The target was the HTH hxlR-type domain-containing protein from Candidatus Bathyarchaeota.

Target sequence: MTPKELKEDLKNLEDNFNFIFQKWSLEILYTLLLKNTAGFGDIKKILEVNSRTLSDKLKMLAKHNYITRKVDSGPPLRVEYSLTRKGKDTVLLALPLLYYSTSV

Starting minibinder: SKEKLFNDVKTLAFLVNKKLSKYRDQGKTVEELKEFAYEQSEEITRLYFKENGVKDQDYINEVINIVKELIPQEIDLLDFFDKNQ

Co-folded model of the target and the binder:
Amino acid sequence: MTPKELKEDLKNLEDNFNFIFQKWSLEILYTLLLKNTAGFGDIKKILEVNSRTLSDKLKMLAKHNYITRKVDSGPPLRVEYSLTRKGKDTVLLALPLLYYSTSV
Amino acid sequence: SKEKLFNDVKTLAFLVNKKLSKYRDQGKTVEELKEFAYEQSEEITRLYFKENGVKDQDYINEVINIVKELIPQEIDLLDFFDKNQ
Repeated sequence: MTPKELKEDLKNLEDNFNFIFQKWSLEILYTLLLKNTAGFGDIKKILEVNSRTLSDKLKMLAKHNYITRKVDSGPPLRVEYSLTRKGKDTVLLALPLLYYSTSV
Repeated sequence: SKEKLFNDVKTLAFLVNKKLSKYRDQGKTVEELKEFAYEQSEEITRLYFKENGVKDQDYINEVINIVKELIPQEIDLLDFFDKNQ
């Protein structure tokens, strides 16, 4: 790895850190890790988060490629969320890291 | 400070994981991924602190050791969830 590559990676990482460690971001990712796929209502019930907050967070997570939103157009219409590879890698690294932070 | 240590460890763990993610796409075994992770943890951490003017080897080694502990846990978790999903 070159110094130029390090600088670029750090810049991209800093942009994601401010978002991913905001309230609800990791909780949503963890929910999807455990359920594999879930609809809006299921996530809302599990996390006990209001609809506007959940909608805003899901939109931002999808925009930054942590989750995918899939519309099943069959009867009835269903919207399902699931982790991207980036989302799965992120939450699976964040868990041991957070465990470490509680032990120091 | 504990806050500085945690922030450095967090940054370096994610940098190593990004490098590991690209390497994982090449069909590597868990053992190959862990070996690569050990090498990258040391290489990336030393470069990071060199570029930031940090020369405290005891601190640098402490960060390296923590990152070397964290990344294999993520590798094992990912392998587990891939087999059960």

All structures and changes in binding described here came from prediction, not from measurement.

The first variant, Lys18Ile in the binder's helix 1, came out ahead of the starting design in the prediction. The lysine had lain against the target's Asp9 and formed a salt bridge with it. Isoleucine gave up that bridge, stayed against Asp9 and also reached the target's Leu13. An exposed salt bridge competes with water and often contributes little, so the added nonpolar contact was probably worth more. This variant became the incumbent, the design on which further replacements were made and against which they were judged.

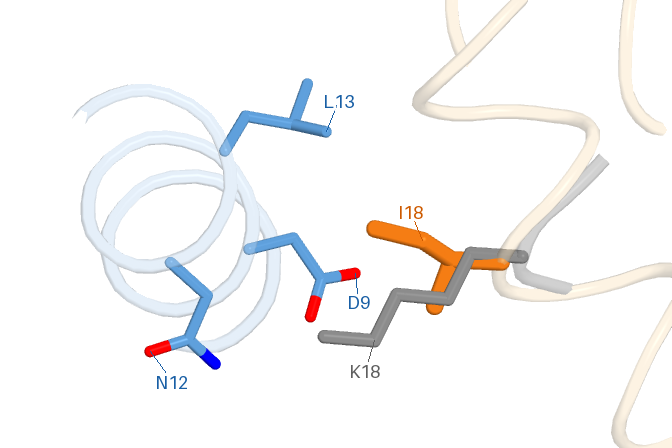
Lys18Ile is shown near the target's Asp9, Asn12 and Leu13, with the old side chain in gray, the new one in orange and target residues in blue. Here and below, any dashes link polar atoms that lie close in one sampled model; the text counts only contacts that most of the models share.

With Val9Leu, also in helix 1, the modelled interaction got stronger. Valine had only grazed the target's Leu97, whereas the longer leucine rested against the target's Tyr100. The extra reach seems to have turned a marginal position into a useful hydrophobic contact, even though a hydrogen bond between the binder's Ser21 and the target's Asp89 disappeared. Leu9 joined Ile18 in the incumbent.

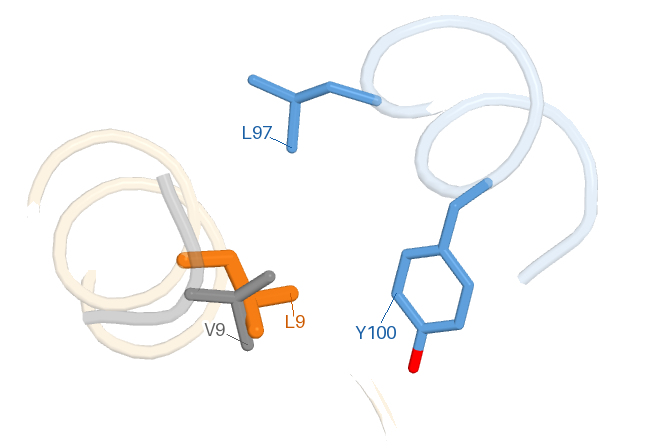
Val9Leu is shown with the target's Leu97 and Tyr100.

Leu47Trp, in helix 2, was heavily disfavored by the calculation. Leucine had nestled against Met1, Pro3 and Leu6 at the target's N-terminus. With tryptophan, no reliable bound arrangement emerged, so there were no new contacts to interpret. The large, rigid indole ring may simply not have fitted the available space. Leu47 stayed.

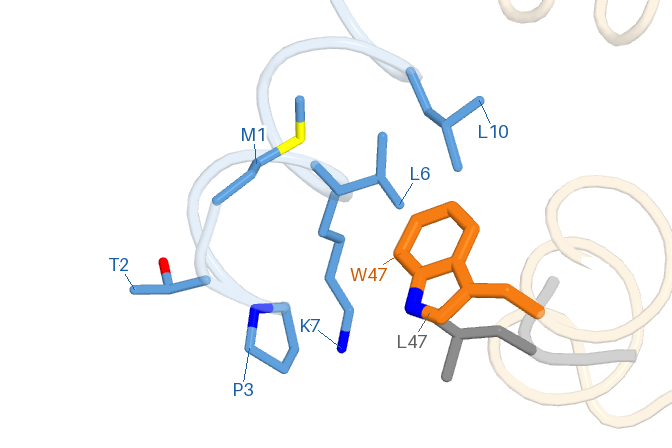
Leu47Trp is shown among the target's Met1, Thr2, Pro3, Leu6, Lys7 and Leu10.

Predicted binding was much weaker with Ile44Leu, about a turn earlier in the same helix. Both side chains touched the target's Met1, so the contacts did not explain the loss. The two residues are isomers that branch at different carbons, and that difference in shape may have disturbed the local packing. The incumbent kept its isoleucine.

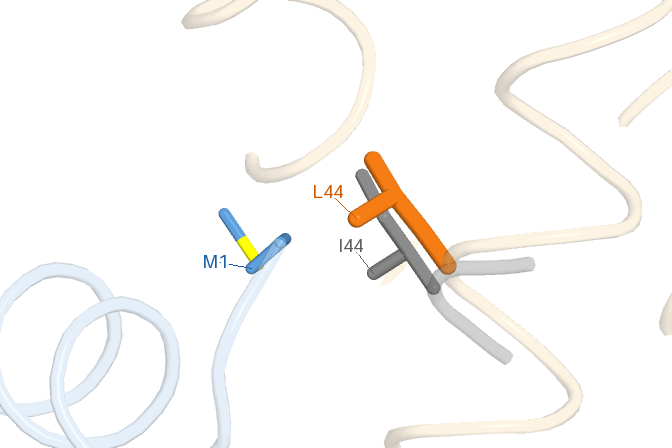
Ile44Leu is shown beside the target's Met1.

The calculation favored Glu74Tyr, in helix 3. Glutamate had lain on the target's Leu92 and Leu93, and in the starting design its charge had also been close to the like charge of the target's Asp89. Tyrosine kept both leucine contacts and settled against Asp89 as well. A neutral ring was probably a better partner for a greasy patch bordered by an acid. Tyr74 was carried forward with Leu9 and Ile18.

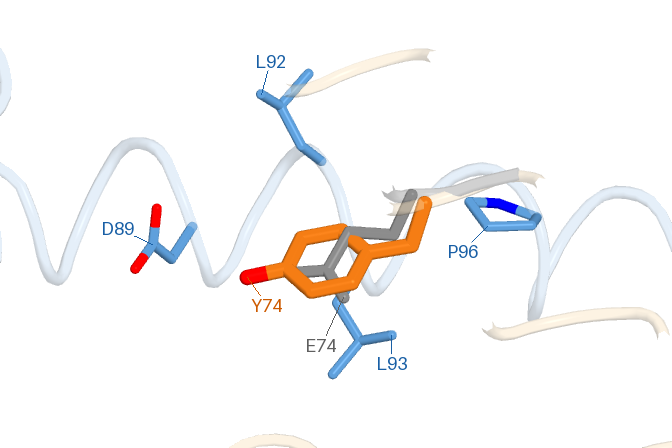
Glu74Tyr is shown with the target's Asp89, Leu92, Leu93 and Pro96.

Ile66Leu, earlier in helix 3, left predicted binding about the same. Either side chain lay against the target's Tyr100, which apparently accepted both aliphatic shapes. This was the same exchange of isomers that had been so costly in the prediction at position 44, a reminder that a replacement is only conservative in a particular setting. Ile66 was retained.

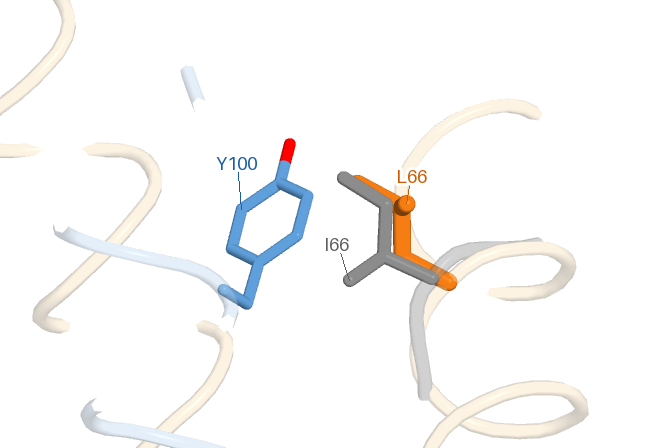
Ile66Leu is shown next to the target's Tyr100.

Leu47Val came out roughly level with the incumbent in the prediction. Leucine had by then been touching the target's Met1, Thr2, Pro3 and Leu6, but valine reached only Leu6, and the binder's Lys19 also lost touch with Met1. Those contacts with the very tip of the target seemed to be worth little. Taken with the tryptophan result, this suggested that position 47 could shrink more easily than it could grow. The leucine remained.

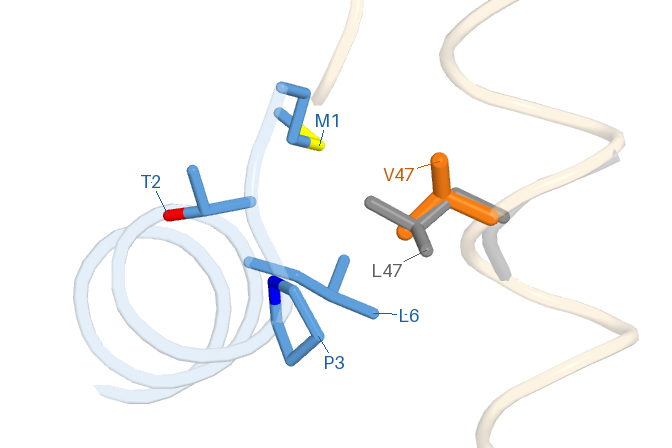
Leu47Val is shown with the target's Met1, Thr2, Pro3 and Leu6.

The modelled interaction became far weaker with Leu15Lys in helix 1. Leucine had been seated among the target's Leu6, Asp9, Leu10 and Leu13, while lysine merely brushed Leu10 and formed no salt bridge with Asp9. The losses spread: the binder's Ile18 left Asp9, its Lys19 left Met1, and its Glu43 lost a hydrogen bond to the Met1 backbone. A charge in this largely hydrophobic site probably loosened the hold on the target's whole N-terminal segment. The replacement was discarded.

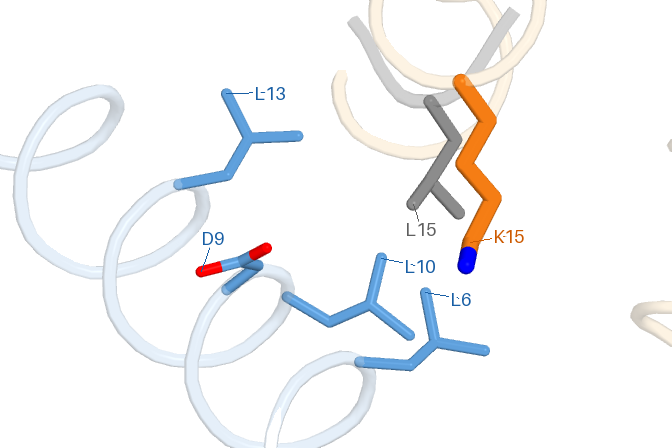
Leu15Lys is shown among the target's Leu6, Asp9, Leu10 and Leu13.

Asp25Asn, further along helix 1, made no appreciable difference to predicted binding. Aspartate had formed a salt bridge with the target's Arg85, and asparagine offered a hydrogen bond to the same residue. A neutral polar partner seemed to serve the arginine about as well as a charged one. The incumbent kept Asp25.

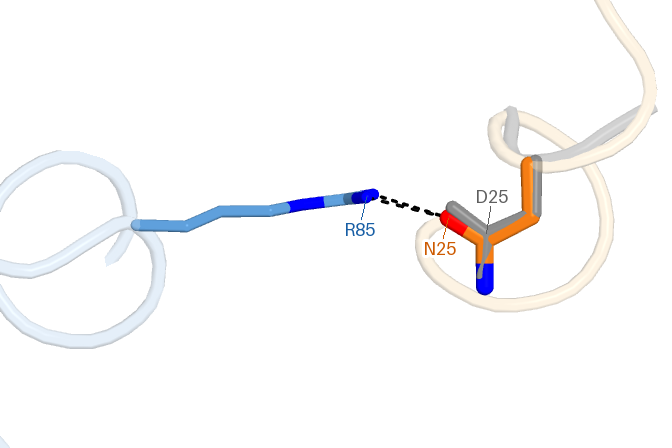
Asp25Asn is shown facing the target's Arg85.

For Tyr48Arg in helix 2, the modelled interaction was essentially unchanged. Arginine leaned on the target's Leu10, as tyrosine had. Its long hydrocarbon stem can stand in for a ring when the charged tip is free to reach water, which may be why a positive charge was tolerated here but not at position 15. Tyr48 was left in place.

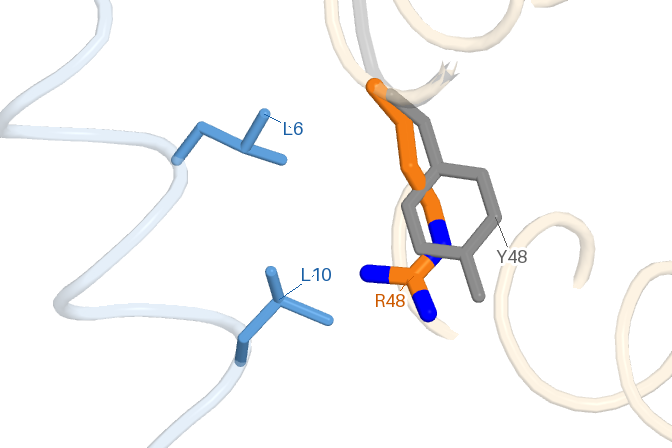
Tyr48Arg is shown with the target's Leu6 and Leu10.

The calculation neither favored nor disfavored Phe81Tyr, near the end of helix 3. Both rings lay against the target's Leu33 and Leu92. The added hydroxyl found no hydrogen-bond partner on the target but did not appear to get in the way either, and the phenylalanine was kept.

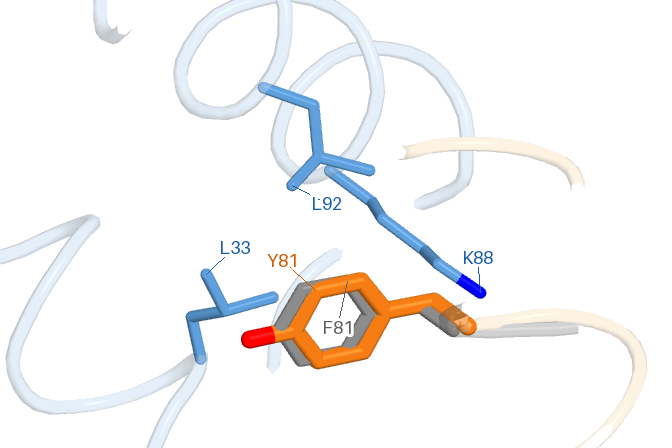
Phe81Tyr is shown near the target's Leu33, Lys88 and Leu92.

Phe81Ile also finished about even with the incumbent in the prediction. The smaller side chain held on to the target's Leu92 but no longer reached Leu33, while elsewhere the binder's Lys19 gained a salt bridge with the target's Glu5. An aromatic ring therefore seemed optional, although the new bridge could have masked a small loss. Every residue tried at this position preserved the Leu92 contact. Phe81 again stayed.

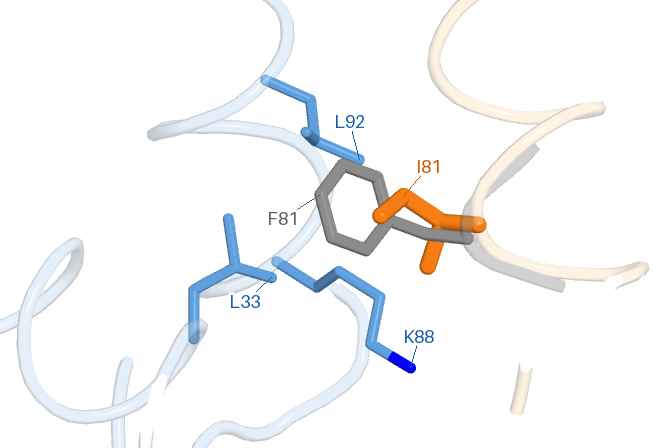
Phe81Ile is shown near the target's Leu33, Lys88 and Leu92.

Leu78Gly, a turn earlier in helix 3, fell far behind in the prediction. Leucine had rested on the target's Leu92, which glycine scarcely touched. The neighboring binder residue Leu77 also came away from Leu92, and the binder's Ser21 lost its hydrogen bonds to the target's Arg85. Removing the side chain probably left a gap in the packing, and glycine's flexibility may have made the helix less steady too. Leu78 was retained.

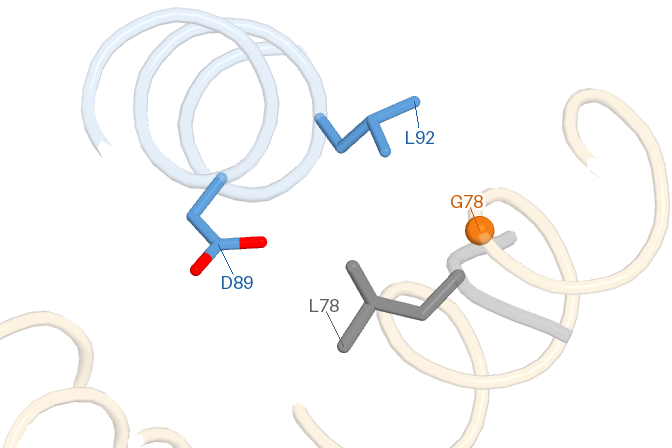
Leu78Gly is shown with the target's Asp89 and Leu92.

Ala13Arg, in helix 1, made predicted binding much weaker. Alanine had sat against the target's Leu93. Arginine kept that contact, added Leu97 and hydrogen-bonded to the Leu93 backbone, and the binder's Phe81 picked up the target's Lys88. However, the binder's Leu9, Leu70 and Tyr74 lost contact with the target's Tyr100, Leu97 and Asp89, respectively. The long, charged side chain seems to have acted as a wedge, making contacts of its own at the expense of those around it. The alanine stayed.

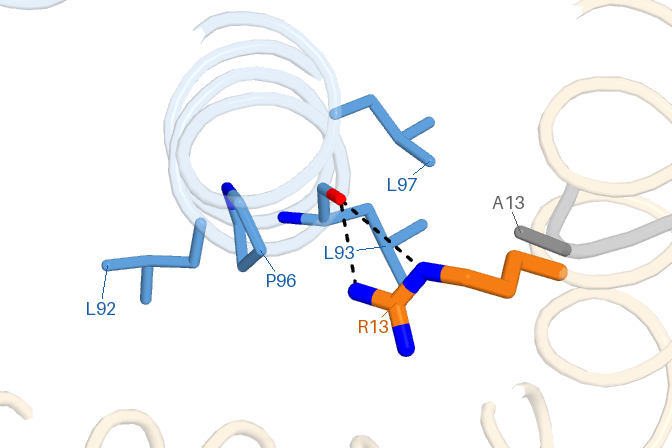
Ala13Arg is shown among the target's Leu92, Leu93, Pro96 and Leu97.

With Tyr74His, the modelled interaction was about as strong as before. Like tyrosine, histidine lay against the target's Asp89, Leu92 and Leu93, and it added hydrogen bonds to Asp89 and to the backbones of both leucines. The binder's Asn17 also bonded to Asp89, but its Ser21 lost the bonds to the target's Arg85, and its Leu77 left the target's Leu95. Gains and losses may have cancelled. What both rings shared, unlike the original glutamate, was a flat face without a negative charge. The incumbent kept Tyr74.

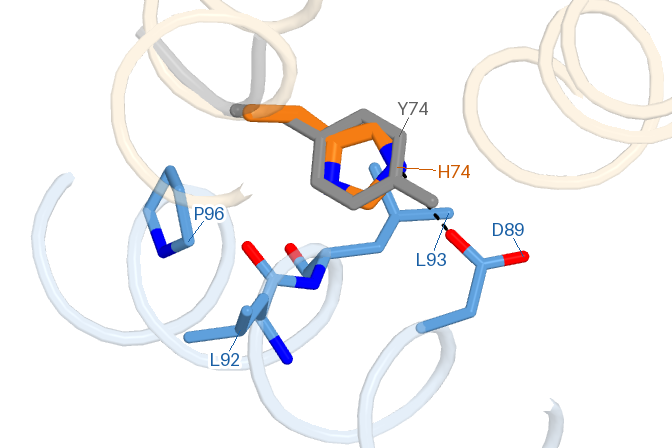
Tyr74His is shown with the target's Asp89, Leu92, Leu93 and Pro96.

Predicted binding hardly moved with Glu51Leu in helix 2. Glutamate had already been touching the target's Pro3 and Leu6. Leucine did the same and added the target's Lys7, while the binder's Leu47 lost contact with the target's Thr2. This position may be too exposed for extra hydrophobicity to pay off, and Glu51 remained.

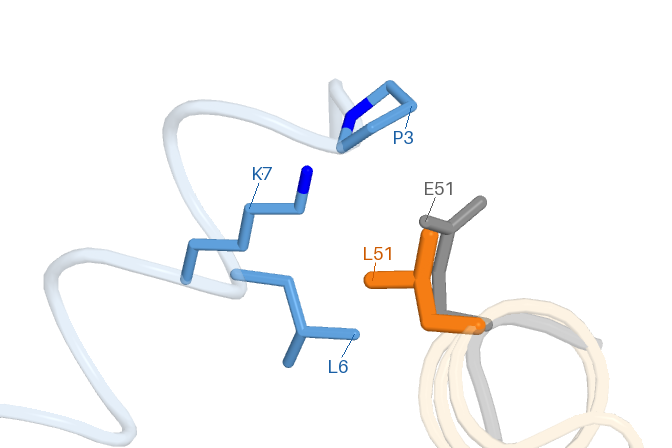
Glu51Leu is shown beside the target's Pro3, Leu6 and Lys7.

Phe14Glu, in helix 1, came out behind in the prediction. The phenylalanine had bridged the target's Leu13, Phe17 and Phe21 on one side and Thr90 and Leu93 on the other. Glutamate retained only Leu13 and Phe17, and the binder's Phe6 and Asn17 lost the target's Leu98 and Leu93, respectively. A new salt bridge between the binder's Lys19 and the target's Glu5 did not make up the difference. A smaller, charged group was probably a poor filler for this nonpolar hollow, and Phe14 was kept.

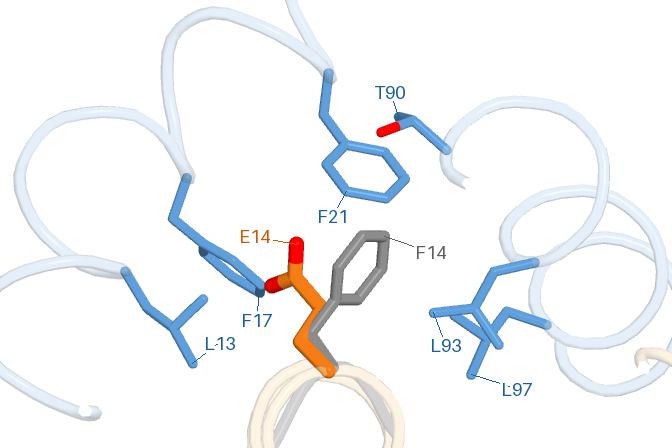
Phe14Glu is shown among the target's Leu13, Phe17, Phe21, Thr90, Leu93 and Leu97.

Asp82Thr, at the end of helix 3, had little or no effect on the modelled interaction. Aspartate had formed a salt bridge with the target's Lys88, whereas threonine made no lasting contact with the target. As at position 25, the charge pair seemed dispensable, perhaps because water screened it. The incumbent retained Asp82.

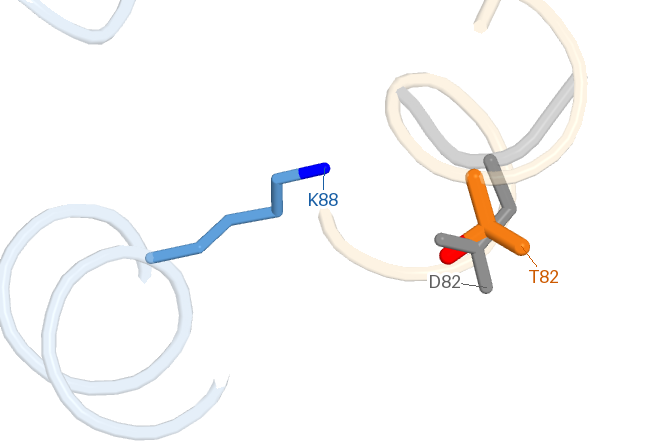
Asp82Thr is shown near the target's Lys88.

The calculation strongly disfavored Leu78Phe. The ring kept leucine's contact with the target's Leu92 and added Lys88, and the binder's Tyr74 gained a hydrogen bond to the target's Asp89. Yet the binder's Leu77 was again parted from Leu92, as it had been with glycine. That shared loss may not be the whole explanation, but it suggested that position 78 needed a side chain of about leucine's size and shape to keep its neighbor seated. Leu78 stayed.

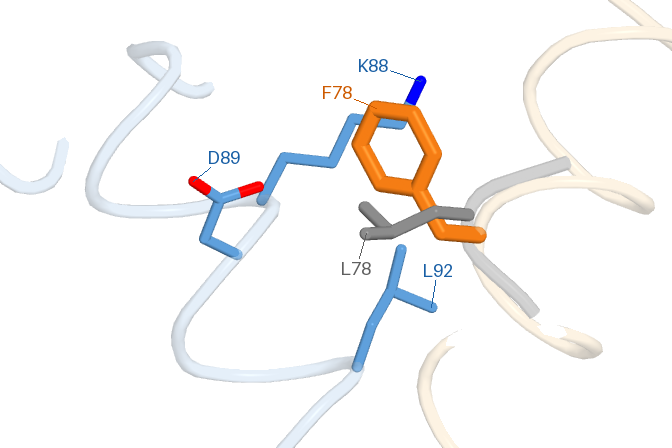
Leu78Phe is shown with the target's Lys88, Asp89 and Leu92.

The best design overall was Val9Leu/Lys18Ile/Glu74Tyr. Its predicted binding was much stronger than that of the starting design, and its interface was modelled with confidence.

Final minibinder: SKEKLFNDLKTLAFLVNIKLSKYRDQGKTVEELKEFAYEQSEEITRLYFKENGVKDQDYINEVINIVKELIPQYIDLLDFFDKNQ

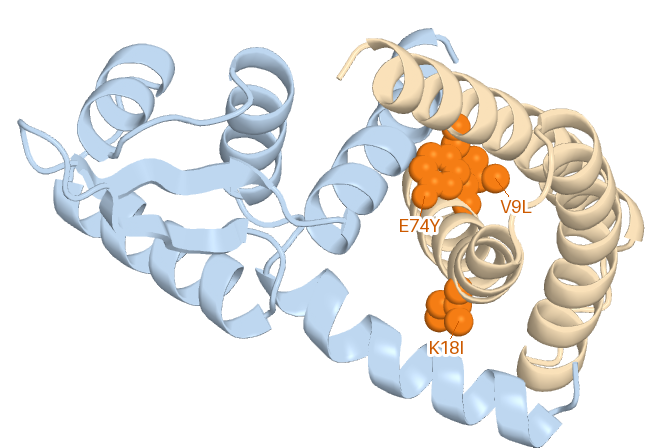
The final complex is shown with the target in pale blue, the binder in pale orange and the side chains that differ from the start as orange spheres.

The predictions favored a binder that covered the target's hydrophobic surfaces with closely fitted side chains. Against the target's N-terminal region, they favored leucine at binder position 15, isoleucine at 18 and 44, and phenylalanine at 14, where the ring also reached across to Leu93. Along the target's C-terminal helix, they favored a leucine at 9 to reach Tyr100, a small alanine at 13 against Leu93, a tyrosine or histidine ring at 74, and leucine at 78 on Leu92. Binder positions 48, 51, 66 and 81 accepted the alternatives tried, 47 tolerated a smaller aliphatic residue, and the salt bridges from 25 and 82 could each be given up.

The things to avoid, by these calculations, were charged residues at binder positions 13, 14 and 15, an acid at 74, large rings at 47 and 78, glycine at 78, and even the modest change to leucine at 44. Above all, the predictions favored nonpolar contact that was added without crowding the neighboring side chains off the target.